Designing a minibinder for a tail assembly chaperone

The target, a tail assembly chaperone: MADIRFDTGVQSFQINGGVSVEFNPTDSEFAKKLFSLFEELESRQHEYAKRAENETDPKKILDLADQFDTEIREKIDGIFGKPICTEVFRTNVMALANGLPVWANLMLAVIDEMDAGFDLEKTRLSPRVKQYTDRWAKRKR

The 67-residue starting binder: MNAKAYLEIYFEVIDVFRELLKGFLKYLDGGDDDEEDAPRFFPKIRDALLDDLYEFVDEIFDDDDDD

A model of the two together, with the target as the first chain:
């Protein structure tokens, strides 16, 4: 059977030396999934805010935060198509690092990789596009 | 830090990420002013939004110091 080979641009990223995730950092569907994730979380946070509004028991409020954190981790795992958060965060529920939720530190790193990927492809595209436009200009002369 | 501060941090971080990703998607769609050497969008906006977020977190911790 013949084999057609090409570069999909999908890269494997190892997270803190542990579990790897695979995505093309310029994939528009991946970027839209991240935006949709935070749109969903904004909607969900309103429900958690309402449930916490009149709650005075600090243990129950922490249970709400833990529940929300679990929901966030599940959605992140869905973005990568496999369960990664418990392994890479090394905590099971709400935790902070460097003043941010642990999951937020991961999201910043992922968005940084996406931005870097788009920037790199822009530099590759510019010479190739010029090559095609030069060929087109020759045909019109 | 009180228990509600954890939720308030989460809510603010989510709002910051929504704004960040909205700006990122807009940059990808509309960054065609023919400014090919323009600085990368994300590091500059990220730093500004994180500064606002860290200031918010500091306010929450200052309220916890009222014990």
């Amino acid at each position: 059977m013949a084999d057609i080979r090409f570069d999909t641009g999908v890269q494997s990223f190892q997270i803190n030396g542990g579990v790897s995730v695979e995505f093309n950092p310029t994939d528009s569907e991946f970027a839209k999934k991240l935006f949709s994730l935070f749109e969903e979380l904004e909607s969900r946070q309103h429900e958690y805010a309402k449930r916490a509004e009149n709650e005075t028991d600090p243990k129950k409020i922490l249970d709400l935060a833990d529940q929300f954190d679990t929901e966030i981790r599940e959605k992140i795992d869905g973005i990568f198509g496999k369960p990664i958060c418990t392994e890479v965060f090394r905590t099971n529920v709400m935790a902070l690092a460097n003043g941010l939720p642990v999951w937020a530190n991961l999201m910043l790193a992922v968005i940084d990789e996406m931005d870097a990927g788009f920037d790199l492809e822009k530099t590759r595209l510019s010479p190739r596009v010029k090559q095609y436009t030069d060929r087109w200009a020759k045909r019109k002369r | 830090m009180n228990a509600k501060a954890y939720l308030e941090i989460y809510f603010e971080v989510i709002d910051v990420f929504r704004e960040l990703l909205k700006g990122f998607l807009k940059y990808l769609d509309g960054g065609d002013d023919d400014e090919e050497d323009a600085p990368r969008f994300f590091p500059k906006i990220r730093d500004a939004l994180l500064d606002d977020l860290y200031e918010f977190v500091d306010e929450i911790f200052d309220d916890d110091d009222d014990d």

The site is mostly helical. The binder's first helix lies along hydrophobic target residues including Phe35, Phe38, Phe68 and Trp103, while its second meets Leu100, Leu108 and Asp112. Every structure and outcome here is a computer prediction, not a measurement.

Mutated residues always belong to the binder, and the residues they touch belong to the target. Each variant is built on and compared with the current lead, initially the starting binder.

Would Leu20 to Ile, Glu35 to Phe, Pro39 to Gln and Asp51 to Ala change binding? Leu20 rests on Ile111; the others make no steady contact.

Result: Yes, predicted binding is stronger, and this variant becomes the current lead. Ile20 keeps Ile111, and Gln39 hydrogen bonds to Asp119. That bond may help, as may shedding negative charge against an acidic target, but no mutation is isolated.

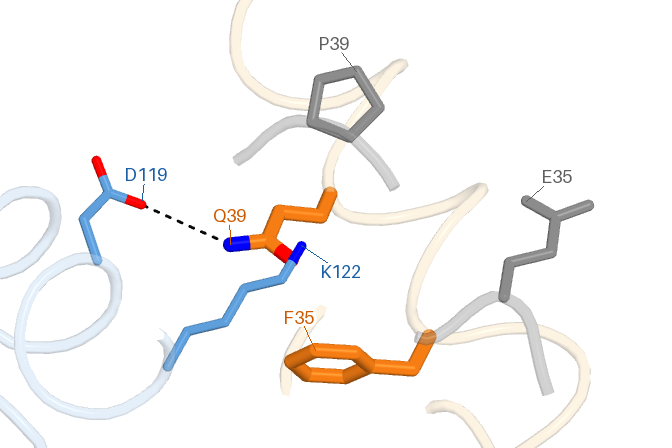
Pro39 to Gln and Glu35 to Phe near target Asp119 and Lys122, with the old binder overlaid on the new pose (old side chains gray, new orange, target blue). Throughout, dashed lines are the polar contacts of just the one model drawn; the description keeps to bonds found in a majority of the models.

Is Tyr6 to Glu positive, negative or null for affinity? Tyr6 lies against Met94 and Leu96.

Result: Null, most likely, in the model. Glu6 keeps only Met94, so the ring seems dispensable.

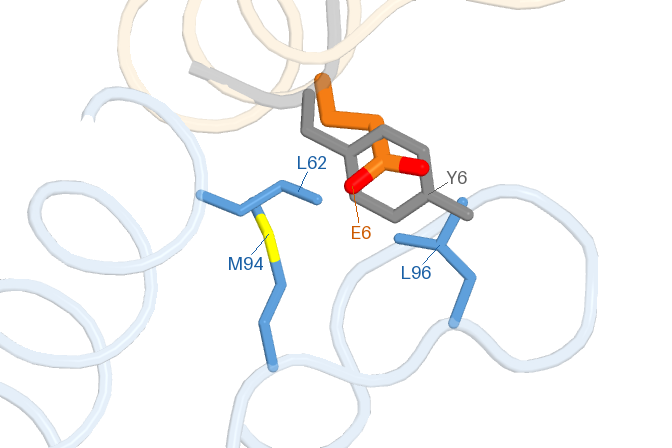
Tyr6 to Glu, with target Leu62, Met94 and Leu96.

If the binder carried Ile9 to Lys and Phe11 to Met, would binding strengthen? Ile9 touches Pro101, and Phe11 sits among Gln45, Tyr48, Ala49 and Phe68.

Result: No, it is predicted to weaken greatly. The model cannot place this binder reliably, so its contacts are unknown. Losing the nestled ring or putting charge beside Pro101 could be responsible.

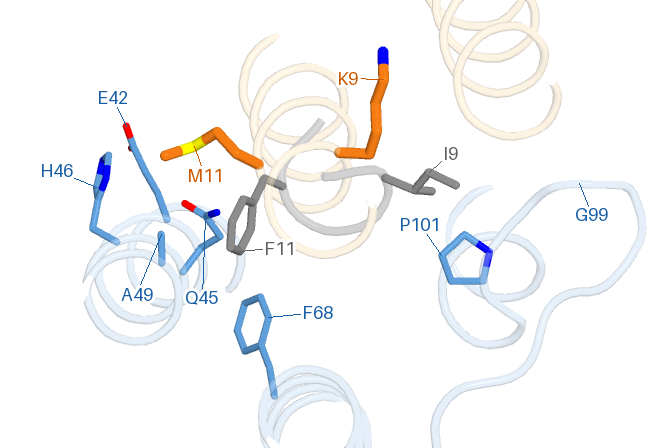
Phe11 to Met and Ile9 to Lys, with target Gln45, Ala49, Phe68 and Pro101.

What do Lys4 to Arg and Tyr27 to Phe do to affinity? Lys4 touches Ile61 and hydrogen bonds to the Glu55 backbone; Tyr27 meets Phe118.

Result: They leave predicted affinity about the same. Arg4 bonds to the backbones of Ala52 and Glu55, while Phe27 has no steady partner, so gains and losses may cancel.

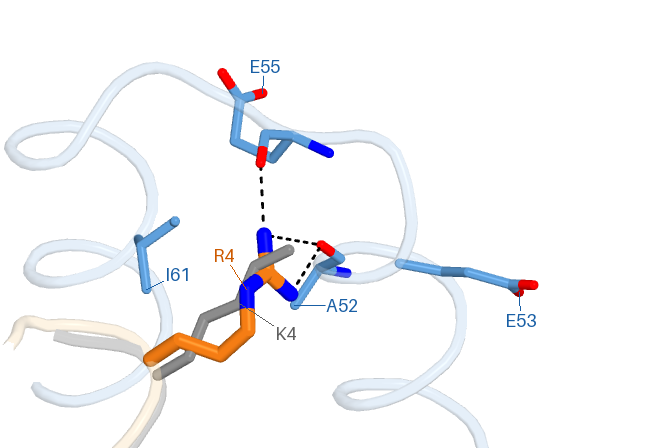
Lys4 to Arg, with target Ala52, Glu55 and Ile61.

Would Val57 to Gln make the binder hold any differently? Val57 rests on the loop residue Gly99.

Result: Yes, more weakly, by prediction. Gln57 only grazes Gly99, suggesting that a compact nonpolar side chain fits this loop better.

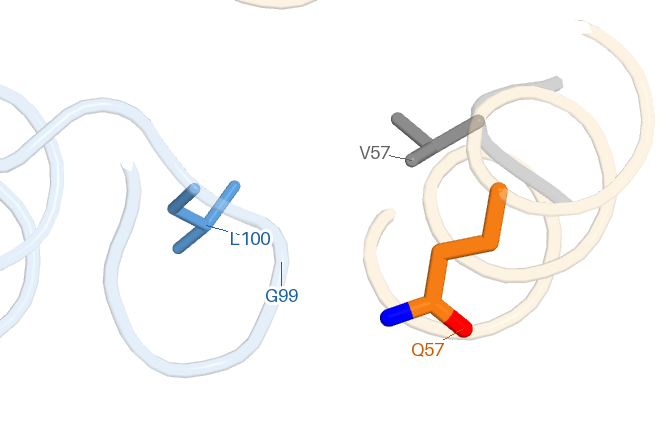
Val57 to Gln, with target Gly99 and Leu100.

How would you rate Leu7 to Ile, Val13 to Met, Leu21 to Trp and Gln39 to Glu? Leu7 touches Ala65; Val13, Pro101 and Trp103; and Leu21, Leu34, Phe35, Phe38 and Ile111. Gln39 bonds to Asp119.

Result: Strongly negative for predicted affinity. Trp21 trades Phe38 and Ile111 for Ala31 and Met114, and Glu39 puts negative charge beside Asp119. Crowding and repulsion are both plausible causes.

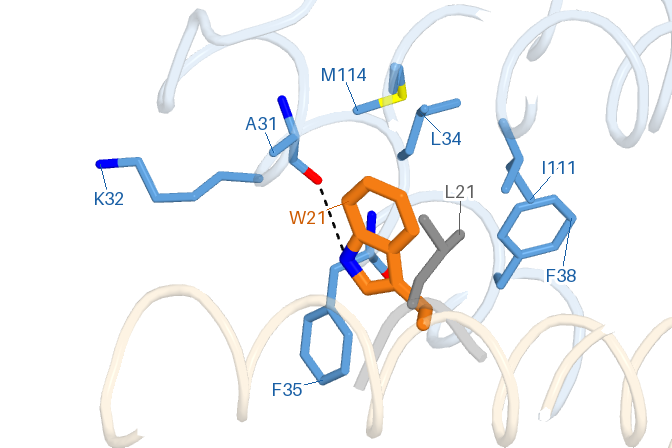
Leu21 to Trp, with target Ala31, Phe35, Phe38, Ile111 and Met114.

With Leu53 to Tyr and Tyr54 to Leu, would binding get stronger? Both original residues lean on Leu100.

Result: No, modelled binding stays about the same. Tyr53 keeps Leu100 and bonds to the Gly99 backbone, while Leu54 meets Gly99. Either arrangement apparently covers the loop.

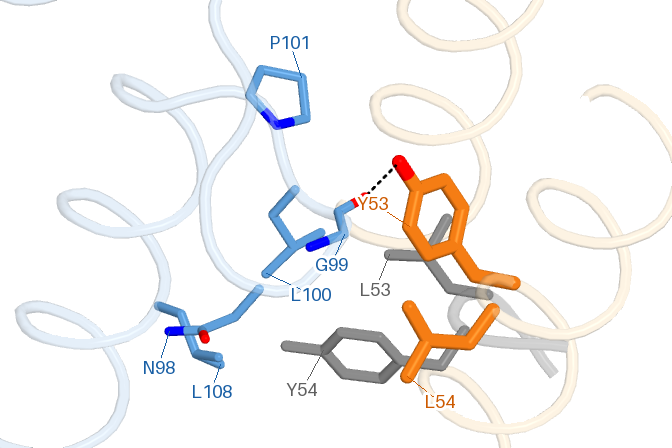
Leu53 to Tyr and Tyr54 to Leu, with target Gly99 and Leu100.

What do Leu7 to Tyr and Arg18 to Leu do to affinity? Leu7 touches Ala65. Arg18 lies along Phe35 and Phe38 and forms salt bridges with Glu39 and Glu42.

Result: They sharply reduce predicted affinity. Leu18 keeps the same neighbours but cannot pair with their charges, a likely cost. Tyr7 adds contacts around Ala52 and Ile61, though its bulk could also hurt.

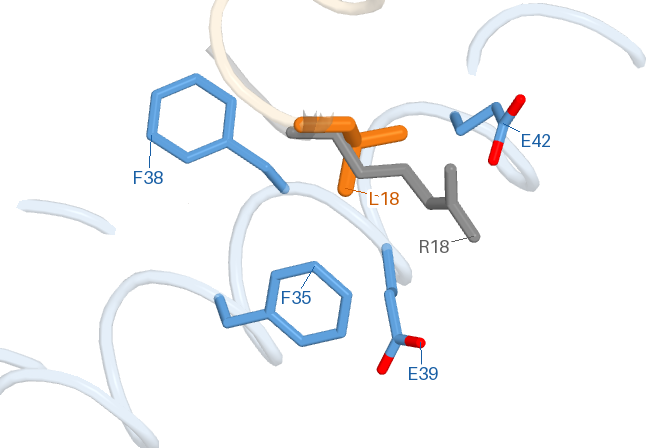
Arg18 to Leu, with target Phe35, Phe38, Glu39 and Glu42.

Would Tyr6 to Trp, Leu25 to Tyr, Leu28 to Gln and Leu50 to Ile alter binding? Tyr6 touches Met94 and Leu96; Leu25, Ala31, Lys32 and Phe35; Leu28, Ser28 and Phe118; and Leu50, Leu108.

Result: No, the prediction hardly moves. Trp6 adds Ala95, Tyr25 loses Ala31, Gln28 loses Ser28 and Ile50 keeps Leu108. These positions appear accommodating.

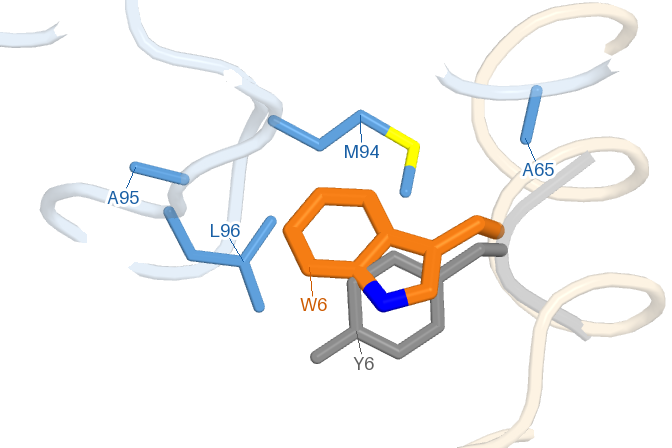
Tyr6 to Trp, with target Met94, Ala95 and Leu96.

Is Tyr10 to Thr positive, negative or null? Tyr10 contacts Phe68, Ile72, Met94, Pro101 and Trp103, and hydrogen bonds to Asp69.

Result: Positive for computed affinity, and this becomes the current lead. Thr10 keeps only Phe68, so the contacts do not explain the gain. Perhaps the large ring was a strained fit.

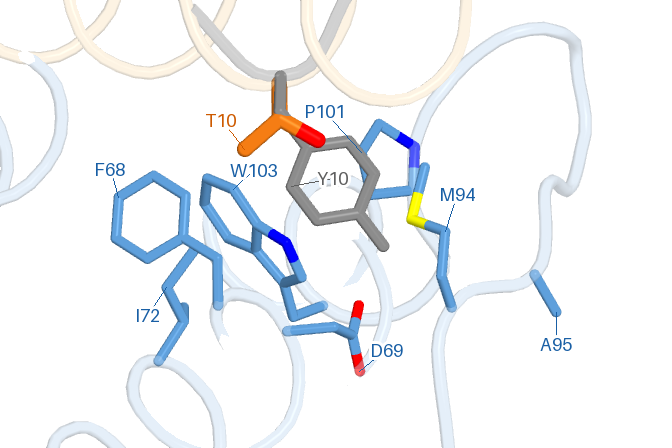
Tyr10 to Thr, with target Phe68, Asp69, Ile72 and Trp103.

If the binder carried Pro43 to Arg, would binding strengthen? Pro43, in the second helix, has no steady target contact.

Result: Yes, it is predicted to strengthen, and the current lead takes on Arg43. It forms salt bridges with Asp115 and Asp119, probably the source of the gain, though removing proline may also steady the helix.

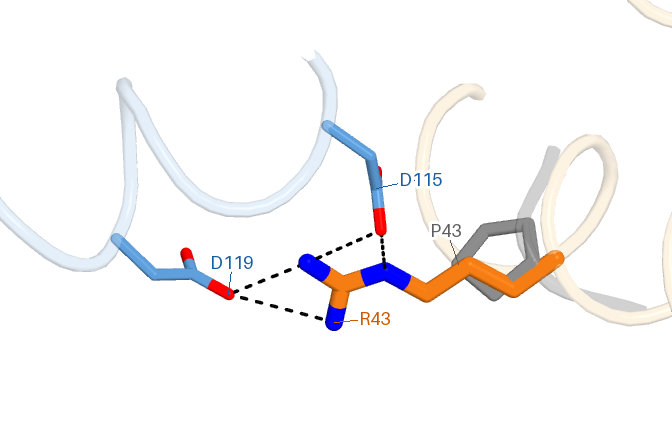
Pro43 to Arg, with target Asp115 and Asp119.

What happens to affinity with Asp15 to Arg, Arg43 to Tyr, Leu53 to Val and Phe61 to Tyr? Asp15 bonds to Gln45, Arg43 pairs with Asp115 and Asp119, Leu53 touches Leu100, and Phe61 brushes Leu96 and Gly99.

Result: Predicted affinity falls steeply. Tyr43 hydrogen bonds to Asp115, but the salt bridges are gone. Arg15 loses Gln45 and Val53 scarcely reaches Leu100, so several losses may add up.

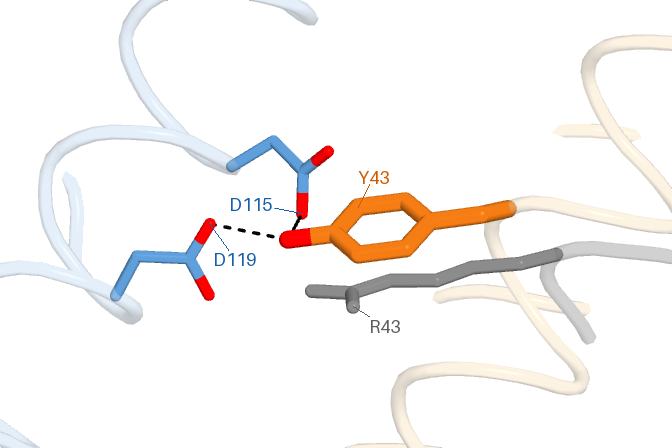
Arg43 to Tyr, with target Asp115 and Asp119.

Would Arg18 to Leu and Arg43 to Gly change binding? In the current lead, Arg18 lies against Phe38, Glu39 and Glu42, and Arg43 bridges Asp115 and Asp119.

Result: Yes, modelled binding is much weaker. Leu18 still packs in place, but Gly43 has no steady contact. Removing positive charge from both acidic patches is the likely reason, though each mutation's share is unknown.

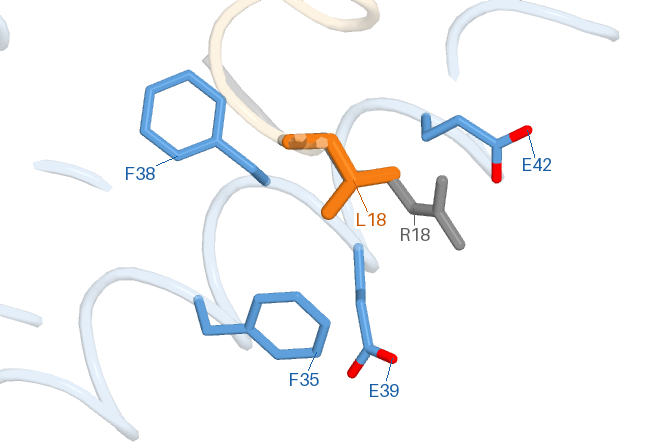
Arg18 to Leu, with target Phe35, Phe38, Glu39 and Glu42.

How would you rate Leu7 to Ile and Lys22 to Gly? Leu7 touches Leu64 and Ala65, and Lys22 rests on Phe35.

Result: Null, most likely, for predicted affinity. Ile7 keeps Ala65 and Gly22 just skims Phe35, so the lost contacts seem minor.

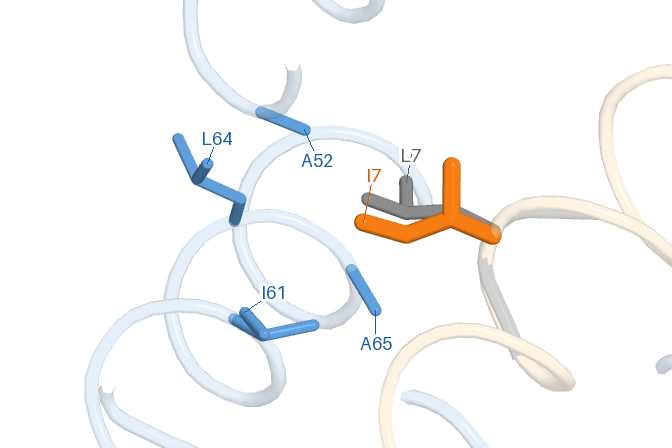
Leu7 to Ile, with target Leu64 and Ala65.

Would binding get stronger with Lys4 to Met, Phe17 to Trp, Leu21 to Ile and Leu25 to Gly? Lys4 touches Ile61, and Phe17 sits among Phe38, Trp103, Ala104, Met107 and Leu108. Leu21 and Leu25 flank the target's Phe35.

Result: No, it is expected to weaken greatly. Met4 moves to Ala52, Trp17 trades Trp103 for Ile111, Ile21 keeps its partners, and Gly25 nearly loses contact. Disturbed hydrophobic packing is plausible, but no single mutation can be blamed.

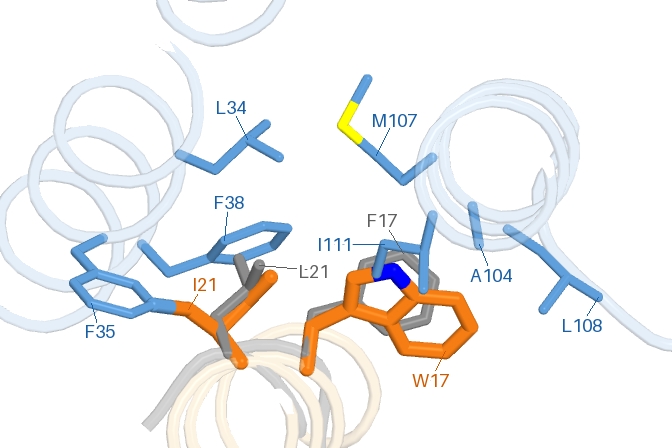
Phe17 to Trp and Leu21 to Ile, with target Phe35, Phe38, Met107 and Ile111.

What do Lys4 to Arg and Tyr27 to Phe do on the current lead, which now has Thr10 and Arg43? Here Lys4 touches Ile61, and Tyr27 only brushes Asp115 and Phe118.

Result: They raise predicted affinity, and both are carried forward. Arg4 keeps Ile61 and bonds to the Ala52 and Glu55 backbones, Phe27 settles on Phe118, and the binder's Gln39 gains bonds to Asp115. The pair was neutral earlier, so its value seems to depend on the surrounding design.

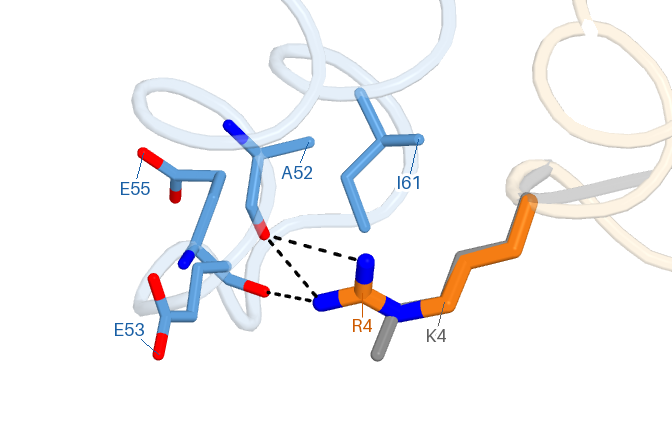
Lys4 to Arg, with target Ala52, Glu55 and Ile61.

Would Tyr6 to Leu and Leu50 to Met change binding? Tyr6 touches Leu62, Met94 and Leu96, and Leu50 meets Leu108.

Result: No, predicted binding is essentially unchanged. Leu6 keeps Met94 and Leu96, and Met50 keeps Leu108, again suggesting tolerant positions.

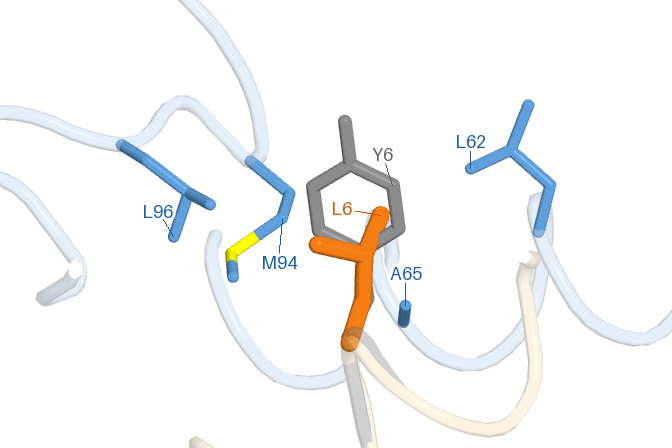
Tyr6 to Leu, with target Leu62, Met94 and Leu96.

Is Arg18 to Lys positive, negative or null? Arg18 lies against Phe38 and Glu39 and forms a salt bridge with Glu42.

Result: Null, most likely, by computation. Lys18 keeps the Glu42 bridge, suggesting that positive charge matters more than which residue supplies it.

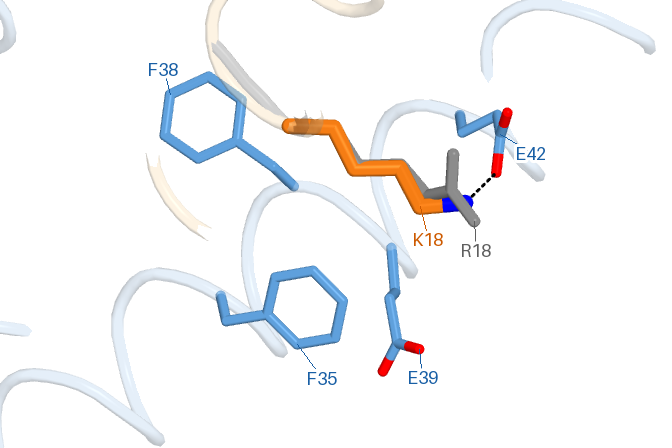
Arg18 to Lys, with target Phe38, Glu39 and Glu42.

The best design carries Arg4, Thr10, Ile20, Phe27, Phe35, Gln39, Arg43 and Ala51. It has a confidently modelled interface and is predicted to bind far better than the start.

Its sequence: MNARAYLEITFEVIDVFREILKGFLKFLDGGDDDFEDAQRFFRKIRDALLADLYEFVDEIFDDDDDD

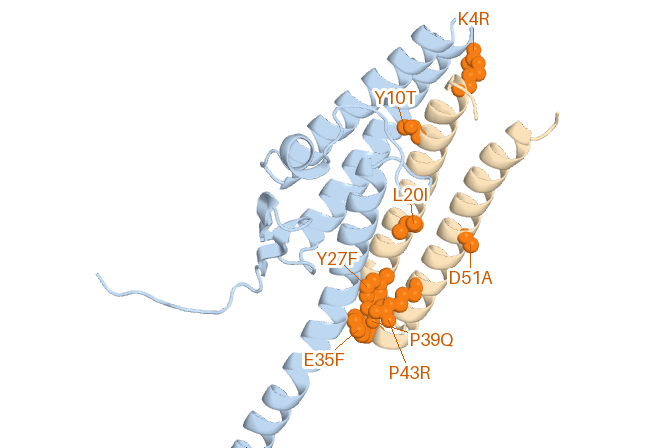
The final complex, target pale blue and binder pale orange, with side chains that differ from the start as orange spheres.

For this target, the predictions favor a hydrophobic first helix, with binder Phe11, Ile14, Phe17 and Leu21 covering the surface around target Phe35, Phe38, Phe68 and Trp103. They prefer small Thr to Tyr at binder position 10, and Val to Gln at 57. Around that core, they favor Arg or Lys at 18 for target Glu42, and Arg43 with neutral Gln39 for target Asp115 and Asp119. Binder Arg4 and Phe27 help together in the later design, while positions 6 and 50 tolerate variety.

The predictions argue against removing the positive charge at binder positions 18 or 43, placing an acid at 39, or forcing Trp into 17 or 21, although each warning comes from variants with several mutations.